Interviewer: The target is a Fis family transcriptional regulator from Burkholderiaceae.

Target sequence: MVRTIPFSQRSQTGRPRRSKSMLLPIPRAVANELALQVHLALAALRRGGTGDDARALLHAHVLAQSIAEAGYGVLEPEQVRAADAALIACFERGNTGGGWQLDEAGFEAVAQLVNVYDRQLQGAPLWALTEASERLERMGAGETSQQALRKSA

Starting minibinder sequence: DPDEYAFELIASYVRRLAGYDPEEAAESFEDLLGFARSHYRGRGVSPEKIERYLRRLEALYRRVMAQ

The two are predicted to dock like this:
Amino acid sequence: MVRTIPFSQRSQTGRPRRSKSMLLPIPRAVANELALQVHLALAALRRGGTGDDARALLHAHVLAQSIAEAGYGVLEPEQVRAADAALIACFERGNTGGGWQLDEAGFEAVAQLVNVYDRQLQGAPLWALTEASERLERMGAGETSQQALRKSA
Amino acid sequence: DPDEYAFELIASYVRRLAGYDPEEAAESFEDLLGFARSHYRGRGVSPEKIERYLRRLEALYRRVMAQ
């Protein structure tokens, strides 16, 4: 039989094989490392961190929302609004030289977000994490990167 | 080793304290110790091993602040 590759050609134009591998969560060790980075950034903002700590939490906030929209993890609109307000206040203080800190209410709001993100890292499939990461990258690297900075200020 | 990875990451934050005023450094270090204890307890690390990690962080803090 000479036609042994026709569906293989279709597989090359699609991605069903890579789709199967993307149905699984990332390795647990990798998930734990990513979560630890975010938990430490949050802890640092209690008494004074850096803009990088605040940006890590902003990225986690965007990722968590995107992953929840994909169907993994639950973020109530109130949780999202509280985390938004806390991070906006943190960036405003940091950008005016007042230190990179979260007040107590802000810390609790962002901590709830970080806990959701931690669970998403442990259990969401790779495709959901990948799509969320690609969306974040487009926000930062694409035509909206300068707009995003101005709008988030 | 995930517990050693966590130690090195926490240690990187302790090393940042060299740039702080001494009073702020002490307060931030206490927060980092509290975080480390809570983190290792949540991972099921034995109390004895937790204390060894905390002592290593304290030794690092003393070295950092002696500069």

All structures and binding outcomes here are computer predictions, not measurements.

The first design changes E to A at position 27, in the binder's second helix, where the glutamate forms a salt bridge with target R47. How does it rank against the starting sequence?

Designer: Above it in predicted binding, so it becomes the parent sequence. A27 rests against target R47. The acid may cost more than its salt bridge repays, since charged groups must shed water to pair up.

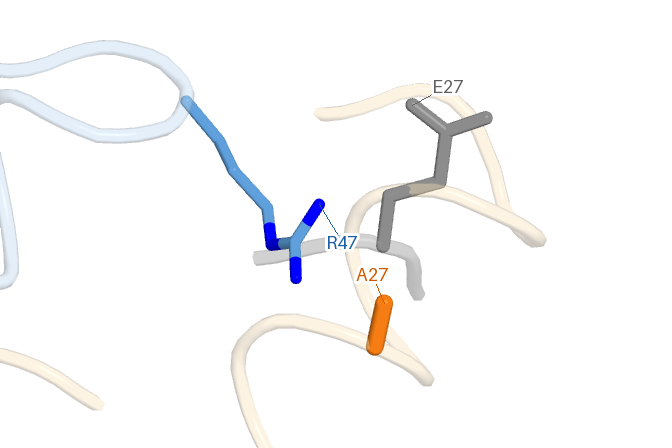
E to A at binder position 27 beside target R47, with the old side chain gray, the new one orange and target residues blue. Only one of the repeated predictions is pictured each time, with dashes for its possible hydrogen bonds; the text follows the consensus of the predictions, so the two can differ.

Interviewer: Next come Y to R at position 5, in the first helix, and L to A at position 54, in the third. Y5 lies against target E33 and hydrogen-bonds to Q37, while L54 has no lasting target contact. Is this a downgrade?

Designer: No, a predicted upgrade, and both substitutions join the parent sequence. R5 stays against target E33 and forms a salt bridge with it, while binder L9 trades target L40 for E33. Charge pairing may help, but neither substitution can be credited separately.

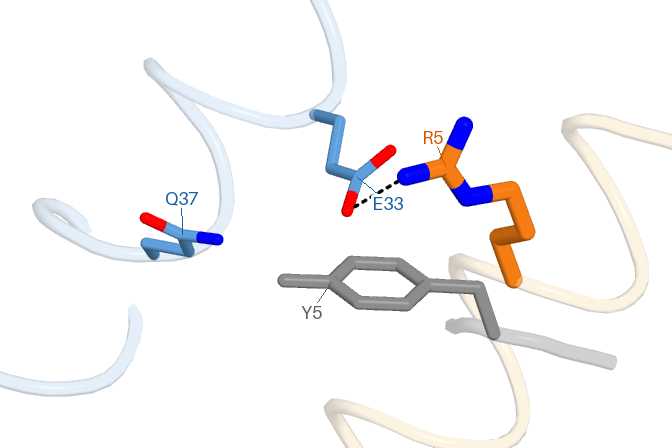
Y to R at binder position 5, with target E33 and Q37.

Interviewer: Binder A6 only grazes target L36. Is A to L at position 6 harmful or helpful?

Designer: Very harmful, according to the prediction. The leucine reaches target N32, E33 and L36, and binder I10 also meets L36. Despite the added contact, the bulk may keep the first helix from seating comfortably.

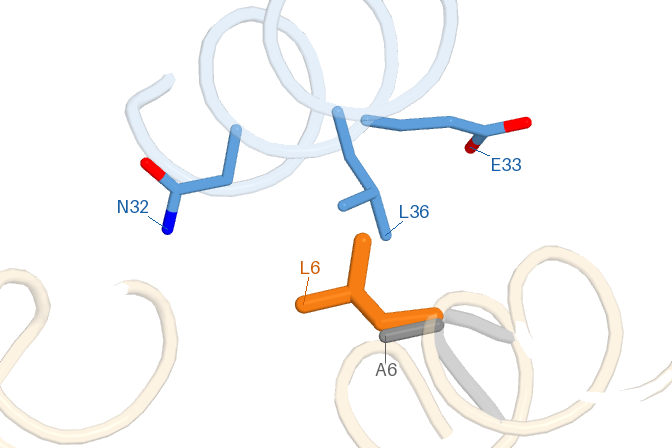
A to L at binder position 6, with target N32, E33 and L36.

Interviewer: Binder R16, in the first helix, makes a salt bridge with target D53. Where does R to E at position 16 rank?

Designer: Far below the parent sequence in predicted binding. E16 finds no stable partner, and binder L9 loses touch with target E33. The likely cause is that an attraction to D53 gives way to repulsion between acids.

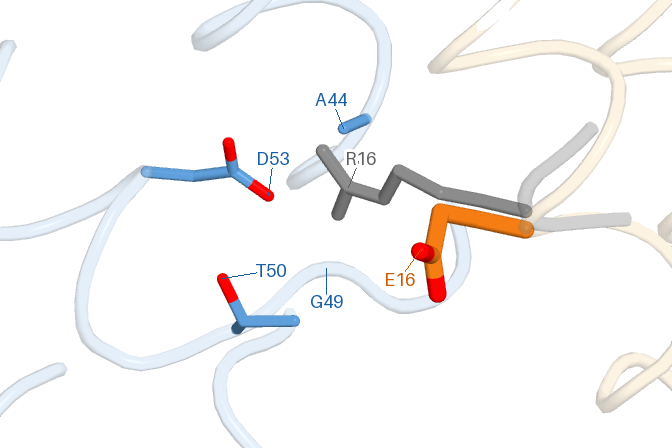
R to E at binder position 16, with target A44, G49, T50 and D53.

Interviewer: On the same helix, Y13 lies against target L40, A41 and A44 and hydrogen-bonds to D53. Should Y to E at position 13 count as a downgrade?

Designer: Yes, a large predicted downgrade. E13 still touches target L40, but loses the alanines and brings a negative charge close to D53. It probably suffers from both the missing ring and the repulsion.

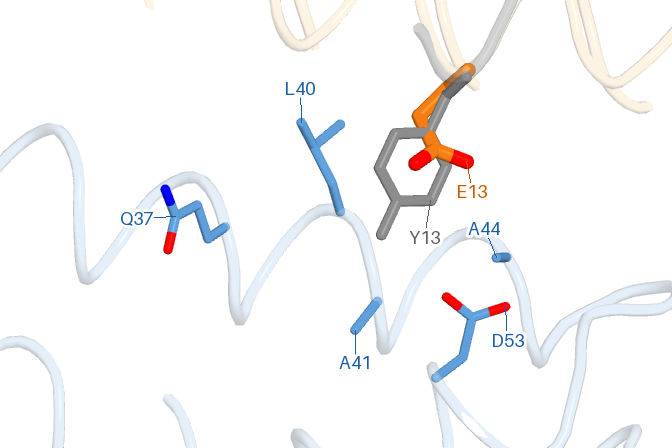
Y to E at binder position 13, with target Q37, L40, A41, A44 and D53.

Interviewer: Binder L9 sits against target E33, L36 and Q37. Does L to P at position 9 hurt or help?

Designer: It is predicted to hurt badly. P9 keeps only target L36, which binder I10 now touches too. Proline has less reach than leucine and lacks the backbone hydrogen bond donor a helix needs, so it may also distort the first helix.

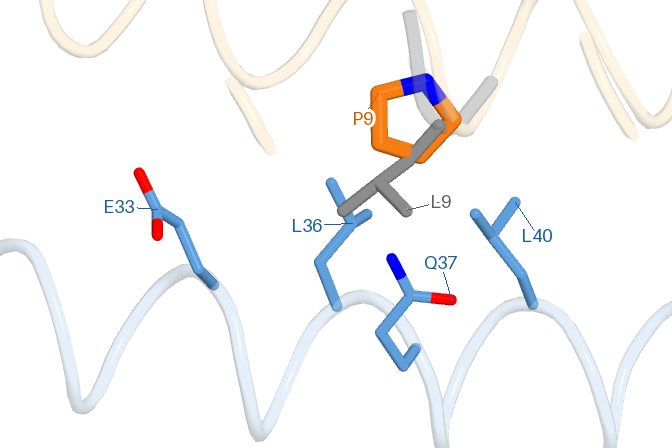
L to P at binder position 9, with target E33, L36, Q37 and L40.

Interviewer: How does R to F at position 16, replacing the arginine that pairs with target D53, compare with the parent sequence?

Designer: Its predicted binding is far below the parent's. The binder has no reliable placement on the target, so I cannot describe new contacts. Since both glutamate and phenylalanine fare badly here, the positive charge facing D53 probably matters.

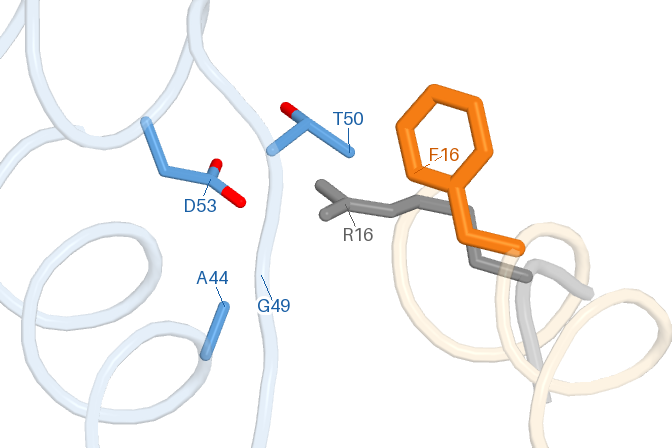
R to F at binder position 16, with target A44, G49, T50 and D53.

Interviewer: In the second helix, binder D31 forms a salt bridge with target R47. Is D to Y at position 31 a step down?

Designer: Yes, a steep one in the prediction, and the bound arrangement becomes uncertain. A bulky, neutral tyrosine cannot replace the charge pairing with R47, which may explain the drop.

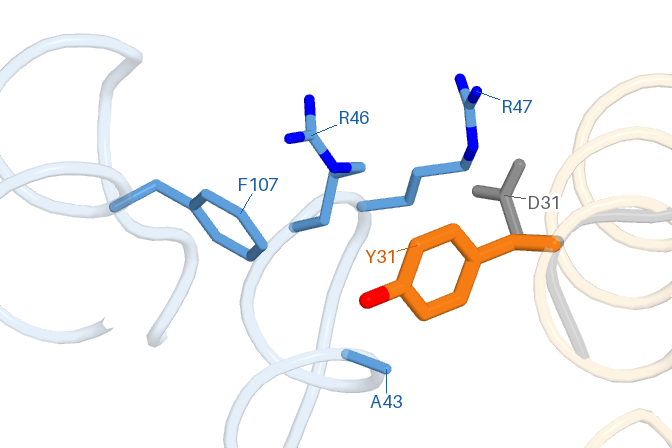
D to Y at binder position 31, laid onto the parent's pose, with target A43, R46, R47 and F107.

Interviewer: One design combines I to F at position 10 with Y to L at position 20. I10 touches target L40, while Y20, in a binder loop, brushes target A44, G48 and G49. Harmful or helpful?

Designer: Very harmful to predicted binding, with no trustworthy pose to inspect. The phenylalanine might crowd target L40, or the loop might need its tyrosine, but this design cannot separate the two.

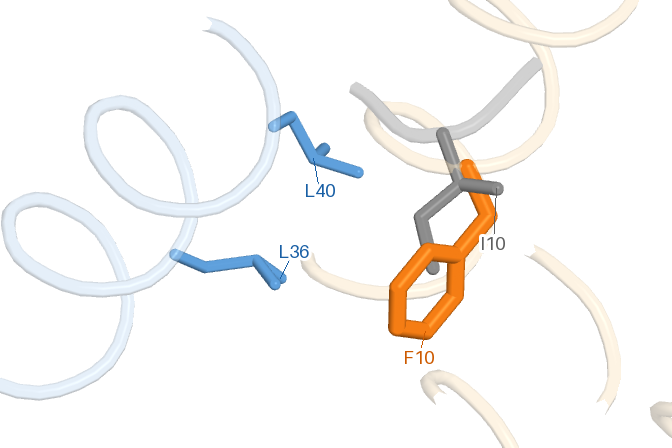
I to F at binder position 10, with target L36 and L40.

Interviewer: Binder A27 rests against target R47. Where does A to D at position 27 rank?

Designer: Below the parent sequence in modelled binding, even though D27 touches R47 and forms a salt bridge with it. Both acids therefore trail alanine here. Binder D31 already pairs with that arginine, so another acid nearby may bring more repulsion and desolvation cost than benefit.

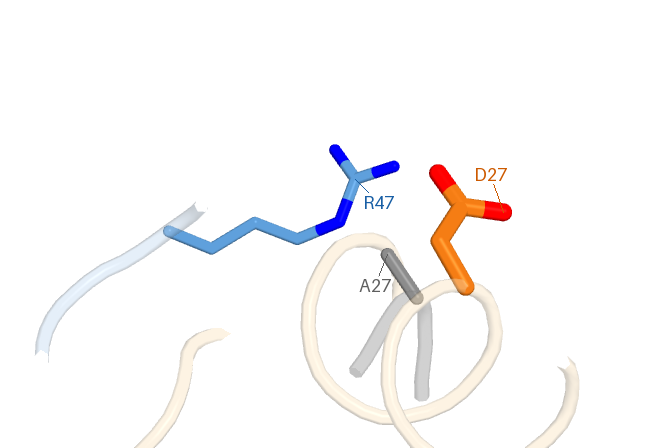
A to D at binder position 27, with target R47.

Interviewer: Binder R5 lies along target E33 and pairs with its charge. Is R to N at position 5 a downgrade?

Designer: No, essentially a lateral move in the prediction, and the parent sequence keeps R5. N5 only skims target E33, while binder I10 picks up target L36. This suggests that the salt bridge at position 5 is dispensable.

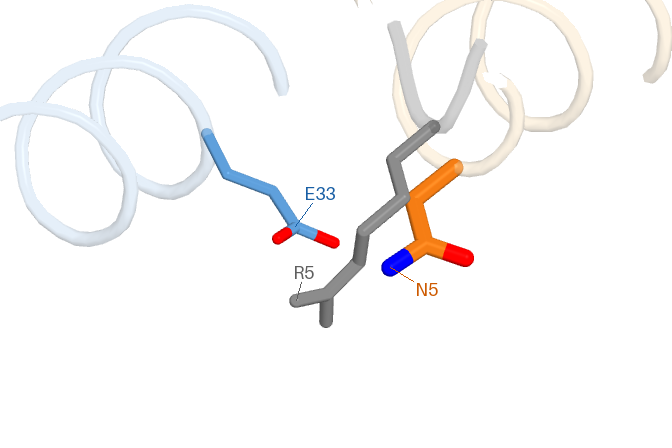
R to N at binder position 5, with target E33.

Interviewer: D to R at position 31 replaces the aspartate paired with target R47. Does that help or harm?

Designer: It does great harm to expected binding, and no dependable complex emerges. Arginine would presumably repel R47. Taken with the tyrosine result, this points to a need for the acid at position 31.

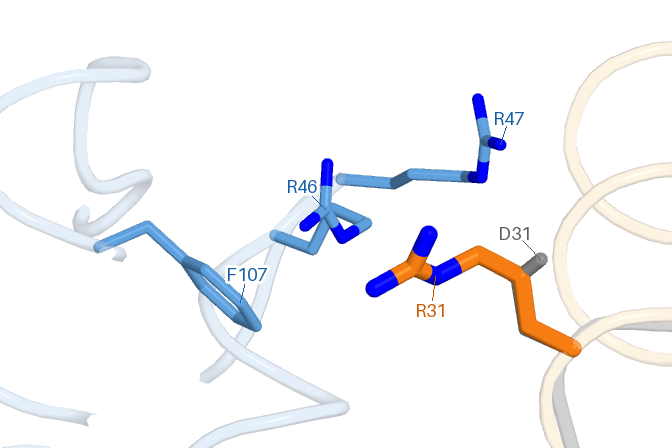
D to R at binder position 31, laid onto the parent's pose, with target R46, R47 and F107.

Interviewer: Binder L32, in the second helix, makes only glancing contact with target L40. How does L to W at position 32 rank?

Designer: About level with the parent sequence in predicted binding, so L32 stays. The tryptophan spreads over target L40, A43 and A44. There seems to be room for it, but the contacts do not explain why it brings no gain.

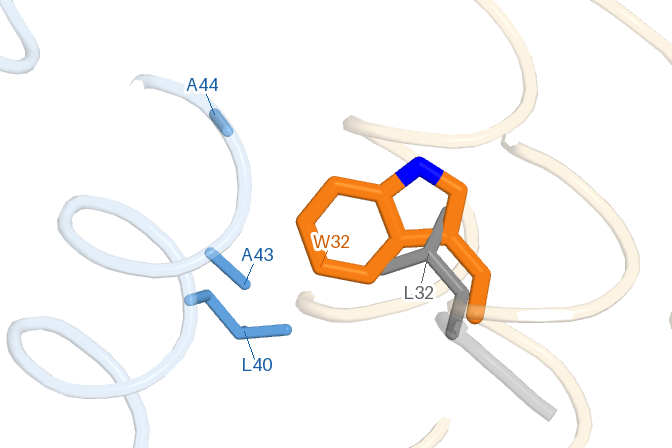
L to W at binder position 32, with target L40, A43 and A44.

Interviewer: Binder Y13 covers target L40, A41 and A44 and hydrogen-bonds to D53. Would you call Y to R at position 13 a downgrade?

Designer: Yes, a predicted downgrade. R13 keeps target L40 and forms a salt bridge with D53, but loses the alanines. The drop is smaller than with glutamate, which suggests that a suitable charge helps but cannot replace the ring's packing.

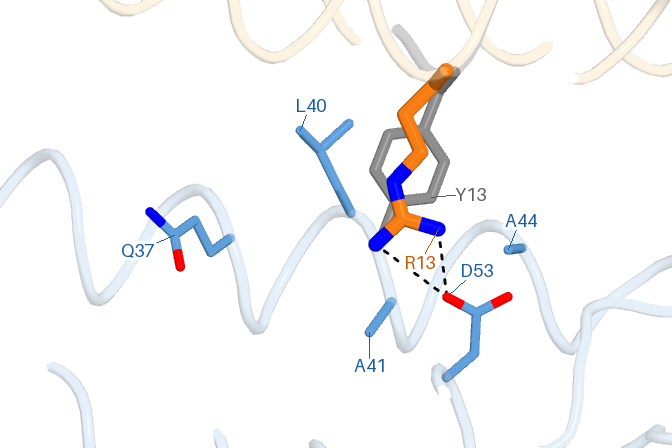
Y to R at binder position 13, with target Q37, L40, A41, A44 and D53.

Interviewer: Binder F35, in the second helix, presses against the target's L36, H39 and L40. Is F to V at position 35 harmful or helpful?

Designer: Very helpful, by the prediction, and this becomes the parent sequence. V35 keeps target H39 and L40 but gives up L36. Binder I10 now reaches target L36, binder L9 trades target E33 for L40, and binder A27 gains a backbone hydrogen bond to target R47. The smaller side chain plausibly lets both helices settle better against the target.

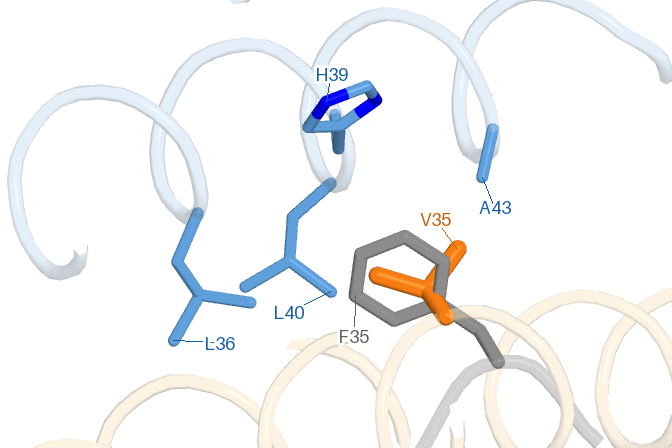
F to V at binder position 35, with target L36, H39, L40 and A43.

Interviewer: In this parent sequence, R5 still has its salt bridge to target E33. Where does R to H at position 5 stand?

Designer: Roughly level in computed binding, so R5 stays. H5 hydrogen-bonds to target E33, and the backbone bond between binder A27 and target R47 disappears. As with asparagine, a different polar residue seems adequate here.

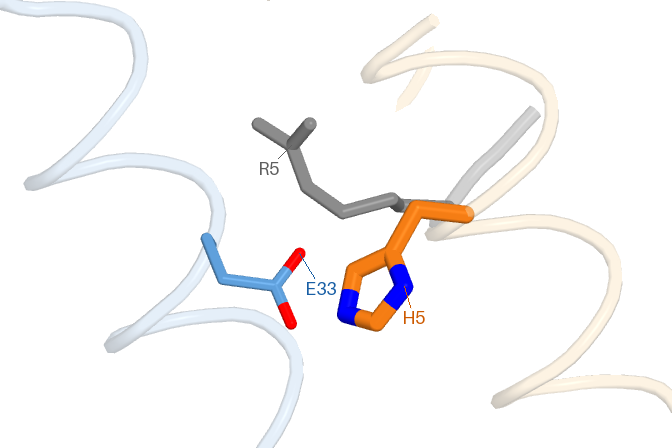
R to H at binder position 5, with target E33.

Interviewer: Binder I10 now touches target L36 and L40. Is I to T at position 10 a step backward?

Designer: No, it is predicted to be a sideways move, and I10 is retained. T10 keeps target L40 but loses L36, and binder A27 again loses its backbone bond to target R47. Threonine branches like isoleucine and may preserve enough of its shape.

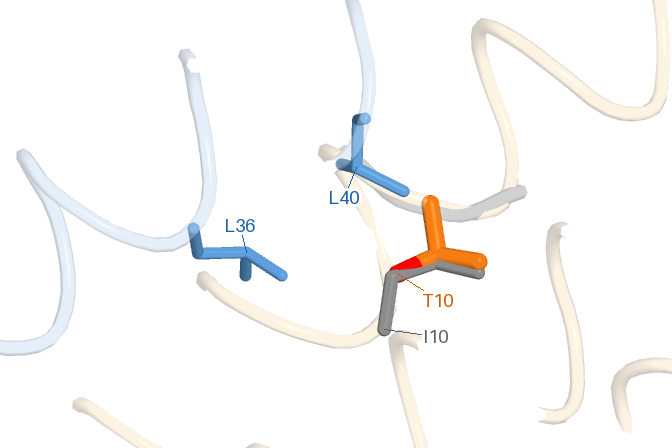
I to T at binder position 10, with target L36 and L40.

Interviewer: Which design is best overall?

Designer: The one carrying Y to R at position 5, E to A at position 27, F to V at position 35 and L to A at position 54. It is predicted to bind far better than the start, with a confidently modelled interface.

Its sequence is: DPDERAFELIASYVRRLAGYDPEEAAASFEDLLGVARSHYRGRGVSPEKIERYARRLEALYRRVMAQ

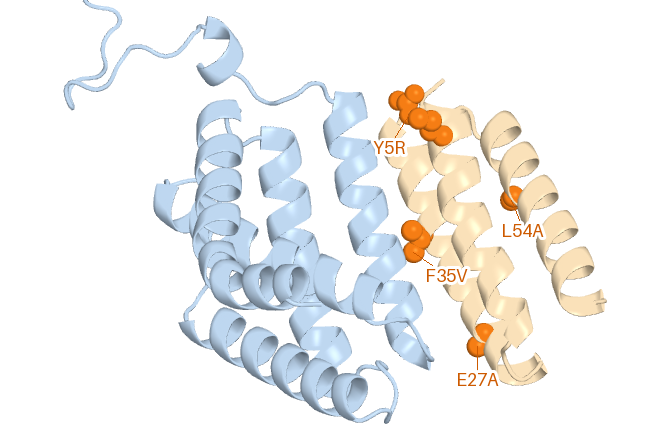
The whole final complex, with the target pale blue, the binder pale orange and side chains that differ from the start as orange spheres.

Interviewer: What does this target want from a binder?

Designer: The predictions favor a well-fitted hydrophobic patch over target L36 and L40, supplied by binder L9, I10 and V35. Position 35 does much better with compact valine than with phenylalanine. At position 13 they favor tyrosine, which covers target L40, A41 and A44 while hydrogen-bonding to D53.

Beside that patch, they favor a positive binder R16 facing target D53 and a negative binder D31 facing target R47, with alanine preferred to an acid at position 27. Binder Y20 also touches target R47, binder H39 meets target N32 and L36, and binder R43 meets target N32, though no design isolates their contributions. There is latitude at position 5 for arginine, asparagine or histidine, at position 10 for threonine, and at position 32 for tryptophan.

The predictions argue against leucine's bulk at position 6, proline at position 9, a charged replacement for Y13, and removing or reversing the charges at positions 16 and 31. An added contact or salt bridge does not by itself mean better predicted binding.